Nanobody designs against a bacterial helix-turn-helix domain-containing protein

Target sequence: MHEIMNAKGGQDTSRALLSGWISRADLAQELEVTEGTLRRWTLERWGPPCIRAGRKIYYRRSAVIEWLEDQEAADLRRARRGARR

Starting nanobody and first baseline (both chains numbered sequentially): QVQLVESGGGLVQPGGSLRLSCAASGITGPVVIAGWYRQAPGKQRELVARSYLFGSTDYADSVKGRFTISRDNDKSTVYLQMNSLKPEDTAVYYCNIGTLDPRLPGLRTSWGQGTQVTVSS

The predicted pose of the binder on its target:
């Protein structure tokens, strides 16, 4: 199973080398959106925070989860105040 | 319009098991949060289990070790495996999913109509 630790890299998808991090390409795949969508979210100051590492953009996996938790909490507050739910 | 249909509830003896299913249709954006909530008579709806990206999950303390949330690969069905059921698990269980709109900020949550789980001898 520890093929990632023994590999030269490159065979295990682009996200495996940084276990706490995910590339914009891989996050786009996980969210079923385009990388362009993720870039637009960043430009609009919405979406999970990211950093540039060389020519690639990365997201901390924990920060993506925290961002989703914040979005859920905000929606629940809207539902209680607005009687939407 | 997203529609969620829960199934798998019913009457079970203490110590028994049930598996709840939540089938989603009409999804028009990515599903980024899935969860199960429950509501007993006279109580507020409470979180039971949530699933996020990267295999991250969150459980109410009262169900840890007994309940397991999962999703199928296409993320259109959410499951709750409930083992070692207790009378205090008796409630209506609601499926919840959160979707993102890639055009507009905001998570949109959707809820099913609920499925009754009754744990009684």
């Amino acid at each position: 199973m520890h093929e990632i630790m023994n590999a030269k890299g490159g065979q295990d998808t682009s996200r495996a080398l940084l276990s706490g991090w995910i590339s914009r390409a891989d996050l786009a795949q996980e969210l079923e959106v385009t990388e362009g969508t993720l870039r637009r979210w960043t430009l609009e100051r919405w979406g999970p925070p990211c950093i540039r590492a060389g020519r690639k953009i990365y997201y901390r996996r924990s920060a993506v989860i925290e961002w989703l938790e914040d979005q859920e909490a905000a929606d629940l507050r809207r539902a209680r105040r607005g009687a939407r739910r | 319009q997203v529609q969620l249909v829960e199934s798998g509830g019913g009457l079970v003896q203490p110590g028994g098991s049930l598996r709840l299913s939540c089938a989603a249709s009409g999804i028009t954006g990515p599903v980024v949060i899935a969860g199960w909530y429950r509501q007993a008579p006279g109580k507020q709806r409470e979180l039971v289990a949530r699933s996020y990206l990267f295999g991250s999950t969150d459980y109410a303390d009262s169900v840890k070790g007994r309940f397991t949330i999962s999703r199928d690969n296409d993320k259109s069905t959410v499951y709750l495996q409930m083992n070692s059921l207790k009378p205090e698990d008796t409630a209506v269980y609601y499926c919840n999913i959160g979707t993102l709109d890639p055009r507009l900020p905001g998570l949109r949550t959707s809820w099913g109509q609920g499925t009754q789980v009754t744990v009684s001898s």

Every structure and effect reported here comes from computer prediction, not measurement.

1. What does I33E/S56R do to the nanobody? Prediction: binding is weaker, and the baseline stays. In CDR1, Ile33 packs against target Leu68 and Glu72; in CDR2, Ser56 touches target Ile65. The mutant cannot be placed reliably, but burying a glutamate beside a leucine and another acid is plausibly costly.

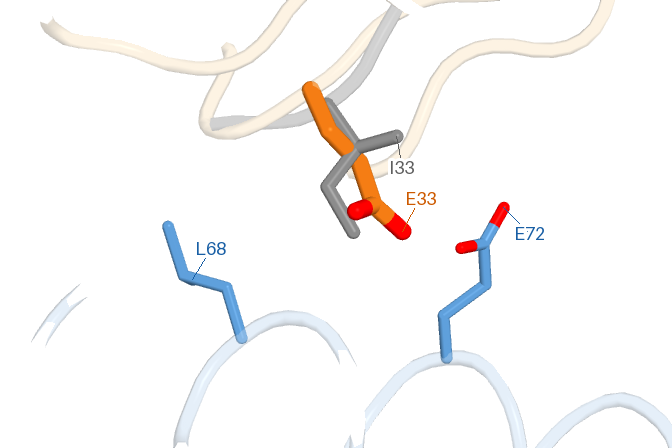
I33E, overlaid on the earlier pose, near target Leu68 and Glu72, with the old side chain gray, the new one orange and target residues blue. Only one of the repeated predictions is pictured each time, with dashes for its possible hydrogen bonds; only those that persist from model to model count as bonds in the text.

2. How does G29L/F54L/L107I fare? Prediction: it is a poorer binder. In the baseline, Gly29 makes no steady contact, Phe54 lies against target Ile22, Arg61, Val64 and Ile65, and CDR3's Leu107 meets target Gln71 and Glu72. The mutant's placement is uncertain, so contacts cannot explain the loss.

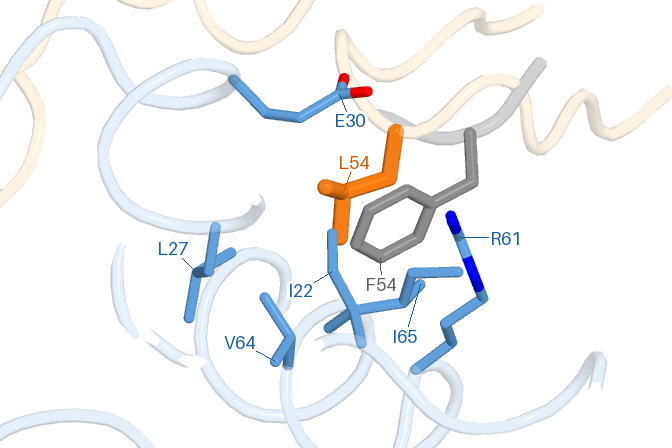
F54L with target Ile22, Arg61, Val64 and Ile65.

3. What is the effect of G106R in CDR3? Prediction: affinity increases greatly, and this design becomes the baseline. Glycine only grazes target Trp46 and Gln71, whereas arginine forms a salt bridge with target Asp75 and packs against target Arg78. The ion pair probably outweighs the nearby like charge. Binder Pro102 and Pro105 also gain contact with target Trp41.

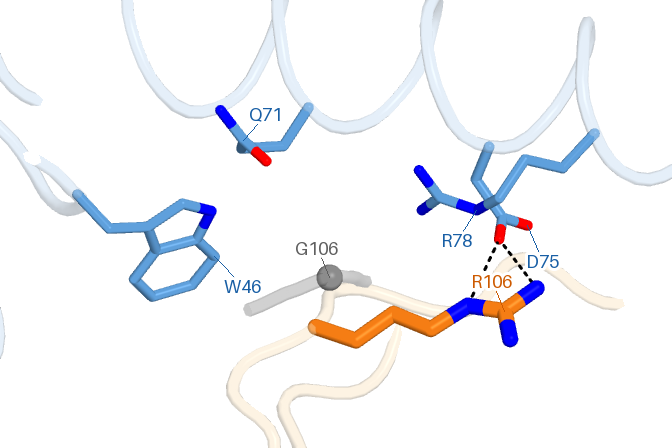
G106R with target Trp46, Gln71, Asp75 and Arg78.

4. What follows from L53M/F54L in CDR2? Prediction: binding is much weaker. Met53 keeps target Leu31 but trades Leu68 for Glu30. Leu54 touches target Glu30 and Val64, giving up the ring's contacts with Ile22, Leu27, Arg61 and Ile65. Reduced hydrophobic packing may be responsible, though the two mutations cannot be separated.

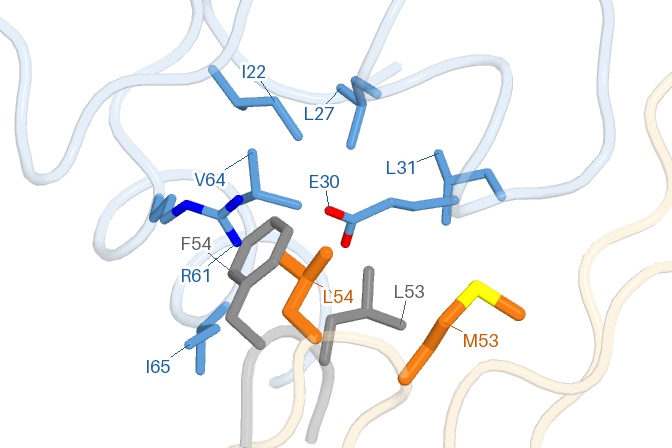
L53M/F54L with target Ile22, Leu27, Glu30, Leu31, Val64 and Ile65.

5. Does I33L/S56L/L107F help or hurt? Prediction: it helps, and all three mutations join the baseline. Leu56 extends serine's contact with target Ile65 to Ser14, Arg15 and Leu18, while binder Asp58 gains a salt bridge to that arginine. Phe107 spans target Gln71, Glu72 and Asp75. The larger side chains may compensate for position 33 losing target Leu68.

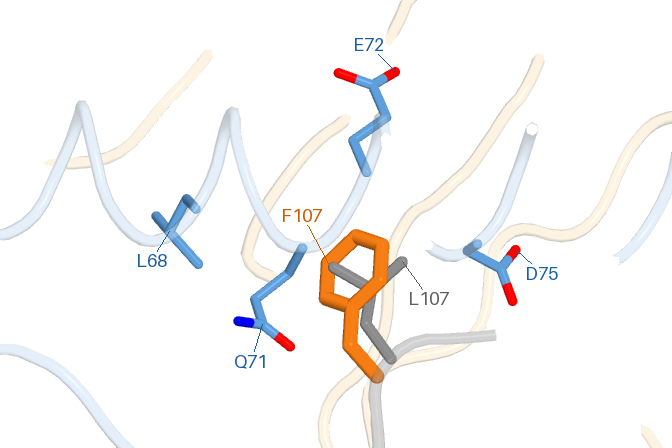
L107F with target Leu68, Gln71, Glu72 and Asp75.

6. How does L33D/Y52V/L56F compare with that baseline? Prediction: affinity decreases. Asp33 replaces packing on target Glu72 with a like charge beside it. Val52 keeps target Ile65 but lacks tyrosine's hydrogen bond to Glu69, and Phe56 retains only target Leu18. Any of these could contribute, and none is kept.

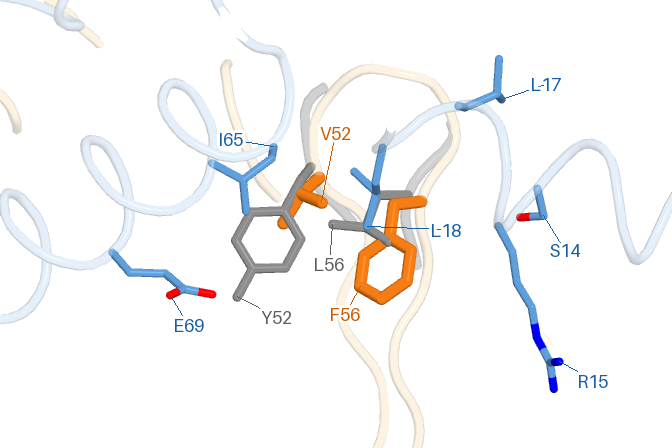
Y52V/L56F with target Ser14, Arg15, Leu18, Ile65 and Glu69.

7. What about L56F/R106K? Prediction: the pair is neutral, so the baseline stands. Phe56 covers the same four target residues as leucine. In the baseline, Arg106 no longer shows its salt bridge and merely brushes target Trp46, as lysine does. Both swaps preserve chemical character, which may explain the tolerance.

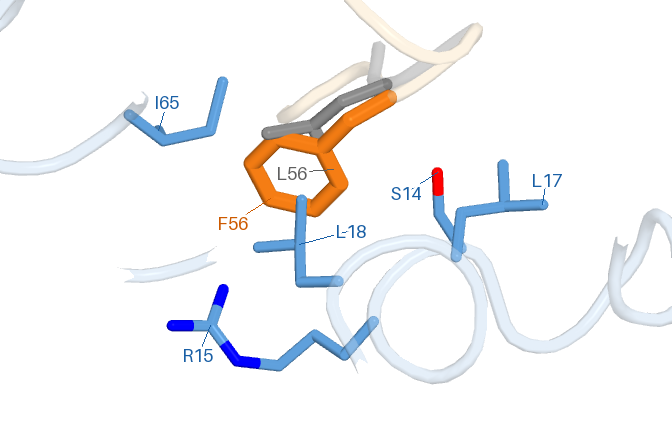
L56F with target Ser14, Arg15, Leu18 and Ile65.

8. What does F54G/R106Q do? Prediction: it is strongly deleterious. Phe54 packs against target Leu27, Glu30, Arg61, Val64 and Ile65; glycine holds none of them, and the nanobody shifts. Gln106, like arginine, hardly meets the target. The emptied hydrophobic site is the likelier cause, although the lost charge may also matter.

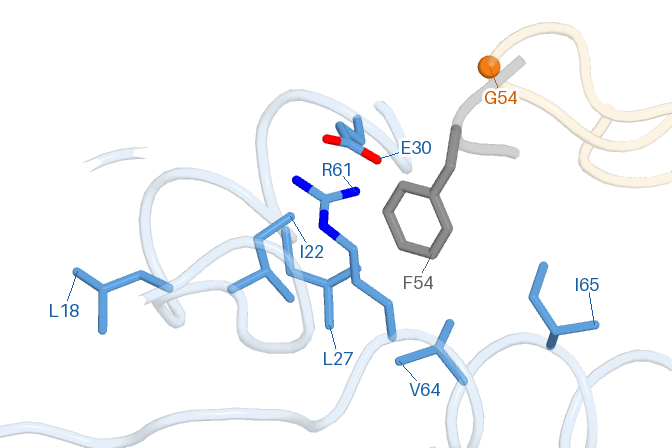
F54G with target Leu27, Glu30, Arg61, Val64 and Ile65.

9. How does L33I/F54L/P105R fare? Prediction: it is a better binder and becomes the baseline. Restored Ile33 regains target Leu68. Arg105 keeps proline's contact with target Trp46 and adds a salt bridge to Glu44. Leu54 covers less than phenylalanine but holds target Glu30, Arg61 and Val64. Leucine is evidently acceptable in this combination, with the gain perhaps coming from its partners.

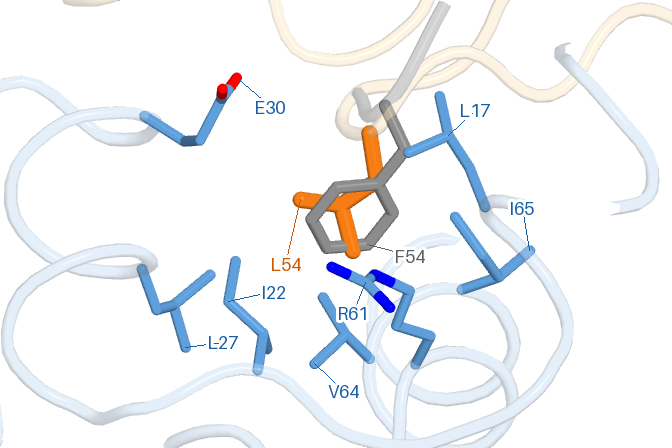
F54L with target Leu27, Glu30, Arg61, Val64 and Ile65.

10. What is the effect of P30D in CDR1? Prediction: affinity is essentially unchanged, and proline stays. Aspartate still touches target Leu31 but brings a like charge near target Glu32. That loop may be exposed enough for water to screen the repulsion.

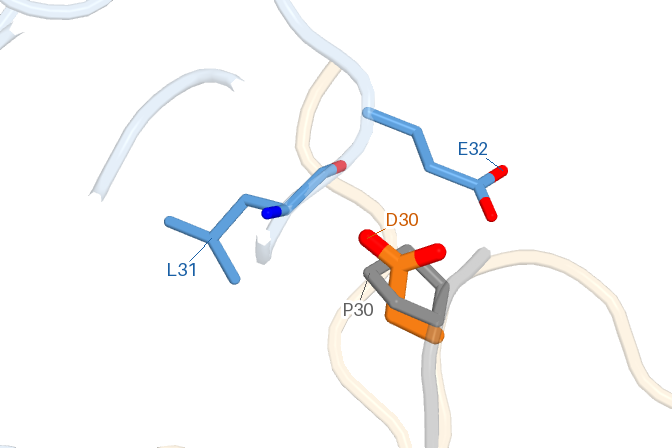
P30D with target Leu31 and Glu32.

11. What follows from P30V/G98L? Prediction: binding is stronger, and both mutations enter the baseline. Val30 keeps target Leu31 and adds Glu32. In CDR3, Leu98 reaches target Glu72, where glycine had no steady contact. Binder Phe107 leaves that glutamate for target Trp46, Trp67 and Leu68, a hydrophobic setting that probably suits its ring.

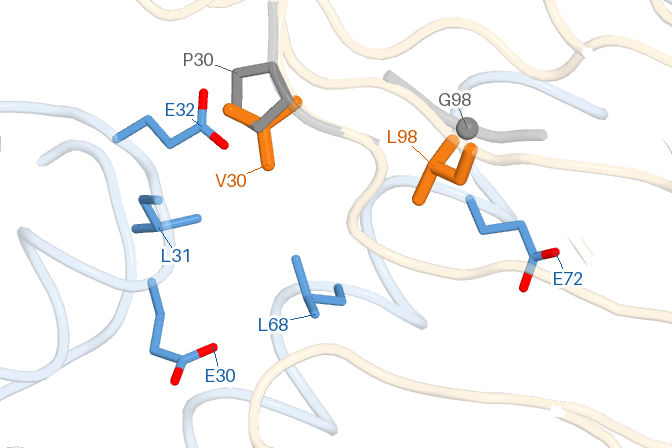
P30V/G98L with target Leu31, Glu32, Leu68 and Glu72.

12. How does L53H/F107Y compare? Prediction: it is a far poorer binder. Baseline Leu53 rests on target Glu30 and Leu31, and Phe107 on target Trp46, Trp67, Leu68 and Gln71. Both replacements add polar groups to largely nonpolar contacts, a possible cost, but no dependable pose is available to support this.

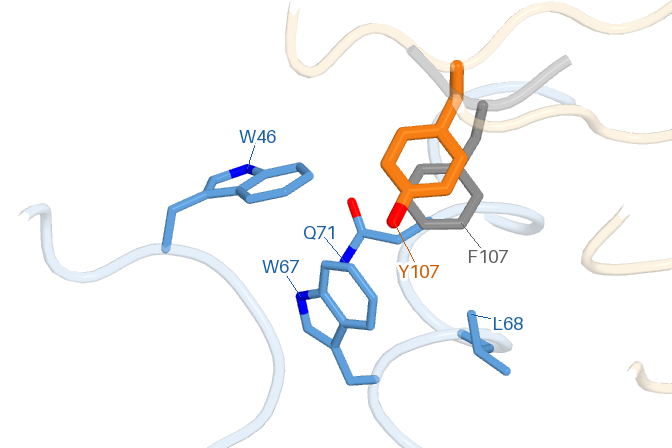
F107Y with target Trp46, Trp67, Leu68 and Gln71.

13. Does R105Y help or hurt? Prediction: it hurts greatly. Tyrosine packs on target Trp41 but gives up Trp46 and the salt bridge to Glu44. Binder Arg108 also loses its baseline contacts with target Arg84 and Arg85. As the only mutation, it suggests that arginine's charge and reach help position CDR3.

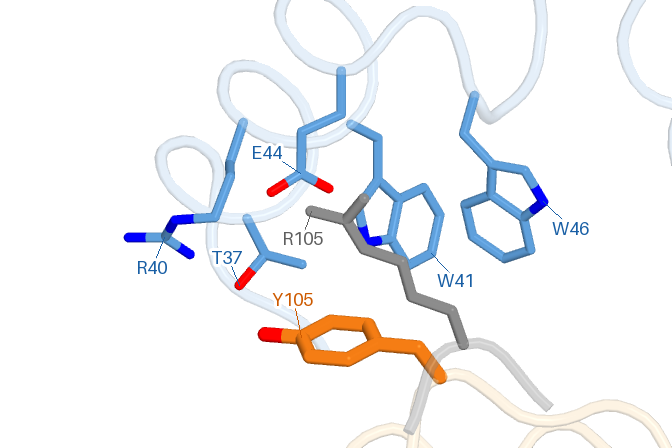
R105Y with target Trp41, Glu44 and Trp46.

14. What does L53Y/L54Y do? Prediction: affinity decreases sharply. Both tyrosines touch target Glu30, but Tyr53 loses target Leu31, and Tyr54 exchanges target Arg61 and Val64 for Ile65. Binder Arg108 again releases the target's tail. Phenylalanine fits position 54 in earlier baselines, so the hydroxyls or the bulk at 53 are likelier problems than a ring at 54.

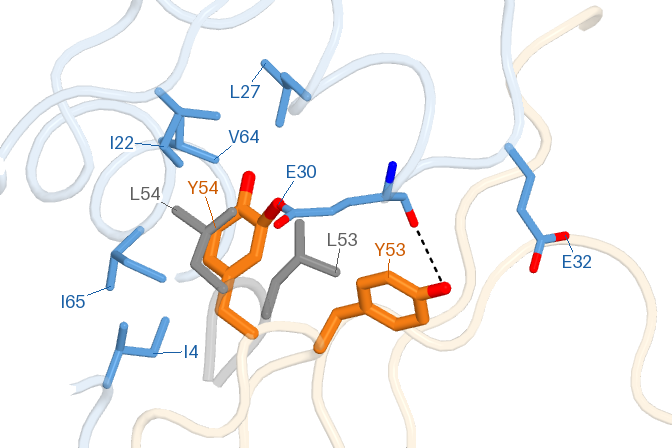
L53Y/L54Y with target Glu30, Val64 and Ile65.

15. What about L98P/F107L in CDR3? Prediction: binding is much weaker. Pro98 scarcely reaches target Glu72, which leucine packs against. Leu107 touches target Gln71 and Glu72, abandoning Trp46, Trp67 and Leu68. Lost packing and proline's backbone constraint are both plausible causes.

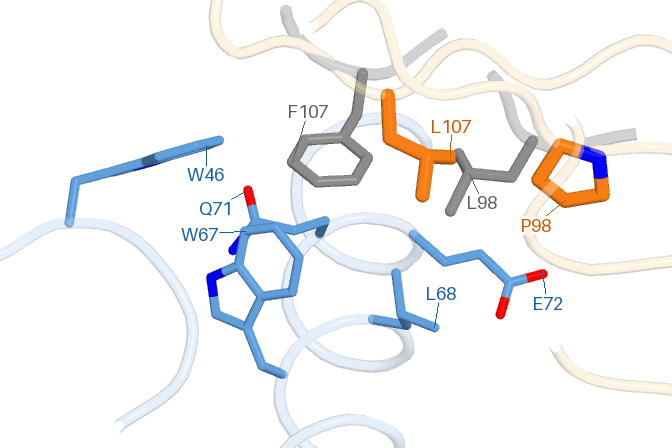
L98P/F107L with target Trp46, Trp67, Leu68, Gln71 and Glu72.

16. How does V32I/R108E fare? Prediction: the pair is highly deleterious. Ile32 touches target Leu68 as valine does, though binder Ile33 loses that contact. Despite their like charges, Arg108 packs on target Arg84, and it hydrogen-bonds to the backbone of target Arg85. Glutamate does neither and only skims target Asp75, suggesting that these contacts matter more than opposite charge.

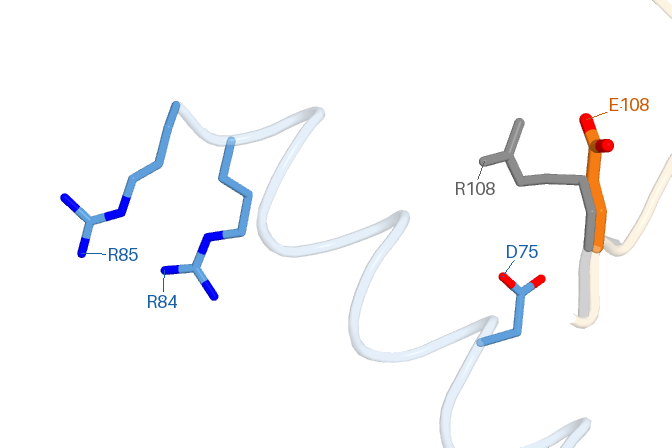
R108E with target Asp75, Arg84 and Arg85.

17. What is the effect of L53M/F107S/R108Y? Prediction: it is a poorer binder, and the baseline stays. Met53 keeps leucine's contacts and adds target Leu68. Ser107 replaces the ring's packing with a hydrogen bond to the backbone of target Gln71, while Tyr108 lets go of target Arg84 and Arg85. The CDR3 losses probably outweigh the additions.

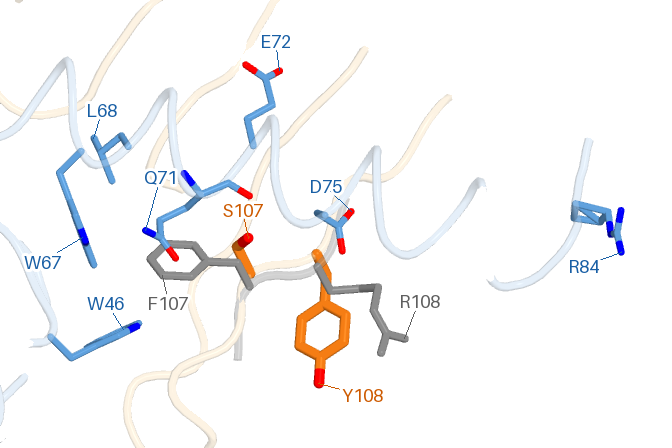
F107S/R108Y with target Trp46, Trp67, Leu68, Gln71 and Arg84.

The best overall is design 11, a far better predicted binder than the start, with a confidently modelled interface. It carries P30V/F54L/S56L/G98L/P105R/G106R/L107F.

Final sequence: QVQLVESGGGLVQPGGSLRLSCAASGITGVVVIAGWYRQAPGKQRELVARSYLLGLTDYADSVKGRFTISRDNDKSTVYLQMNSLKPEDTAVYYCNILTLDPRLRRFRTSWGQGTQVTVSS

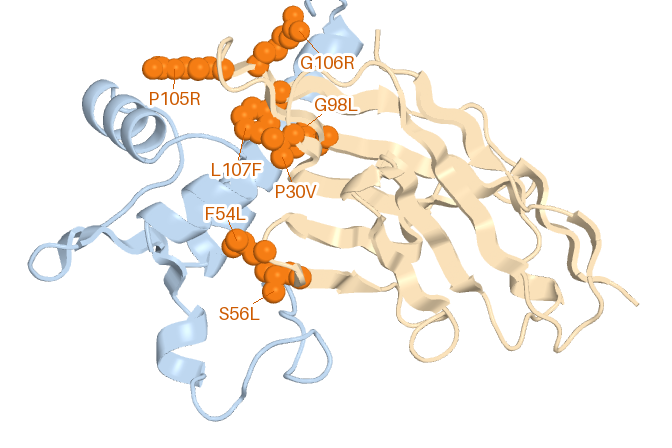
The final complex, with the target pale blue, the nanobody pale orange and side chains that differ from the start as orange spheres.

For this target, the predictions favor hydrophobic packing bordered by salt bridges and hydrogen bonds. In CDR1, binder Val32 and Ile33 cover target Leu68, while position 30 is more tolerant. In CDR2, the favored side chains are leucine at 53 against target Leu31, leucine or phenylalanine at 54 against target Val64, and either at 56 against target Ile65. Binder Arg50 pairs with target Glu72, and Tyr52 hydrogen-bonds to target Glu69.

In CDR3, the predictions favor Leu98 against target Glu72, Leu100 and Pro102 against target Trp41, and Phe107 among target Trp46, Trp67 and Leu68. Arginine suits 105, opposite target Glu44, and 108, along the target's tail. Arginine at 106 gives a large predicted gain, although its salt bridge does not persist and lysine appears tolerable.

The clearest mutation to avoid is R105Y. Acids at 33 or 108, glycine at 54, proline at 98, and replacements for Leu53 or the established Phe107 also accompany weaker predicted binding, but always alongside other mutations, so their individual costs remain uncertain.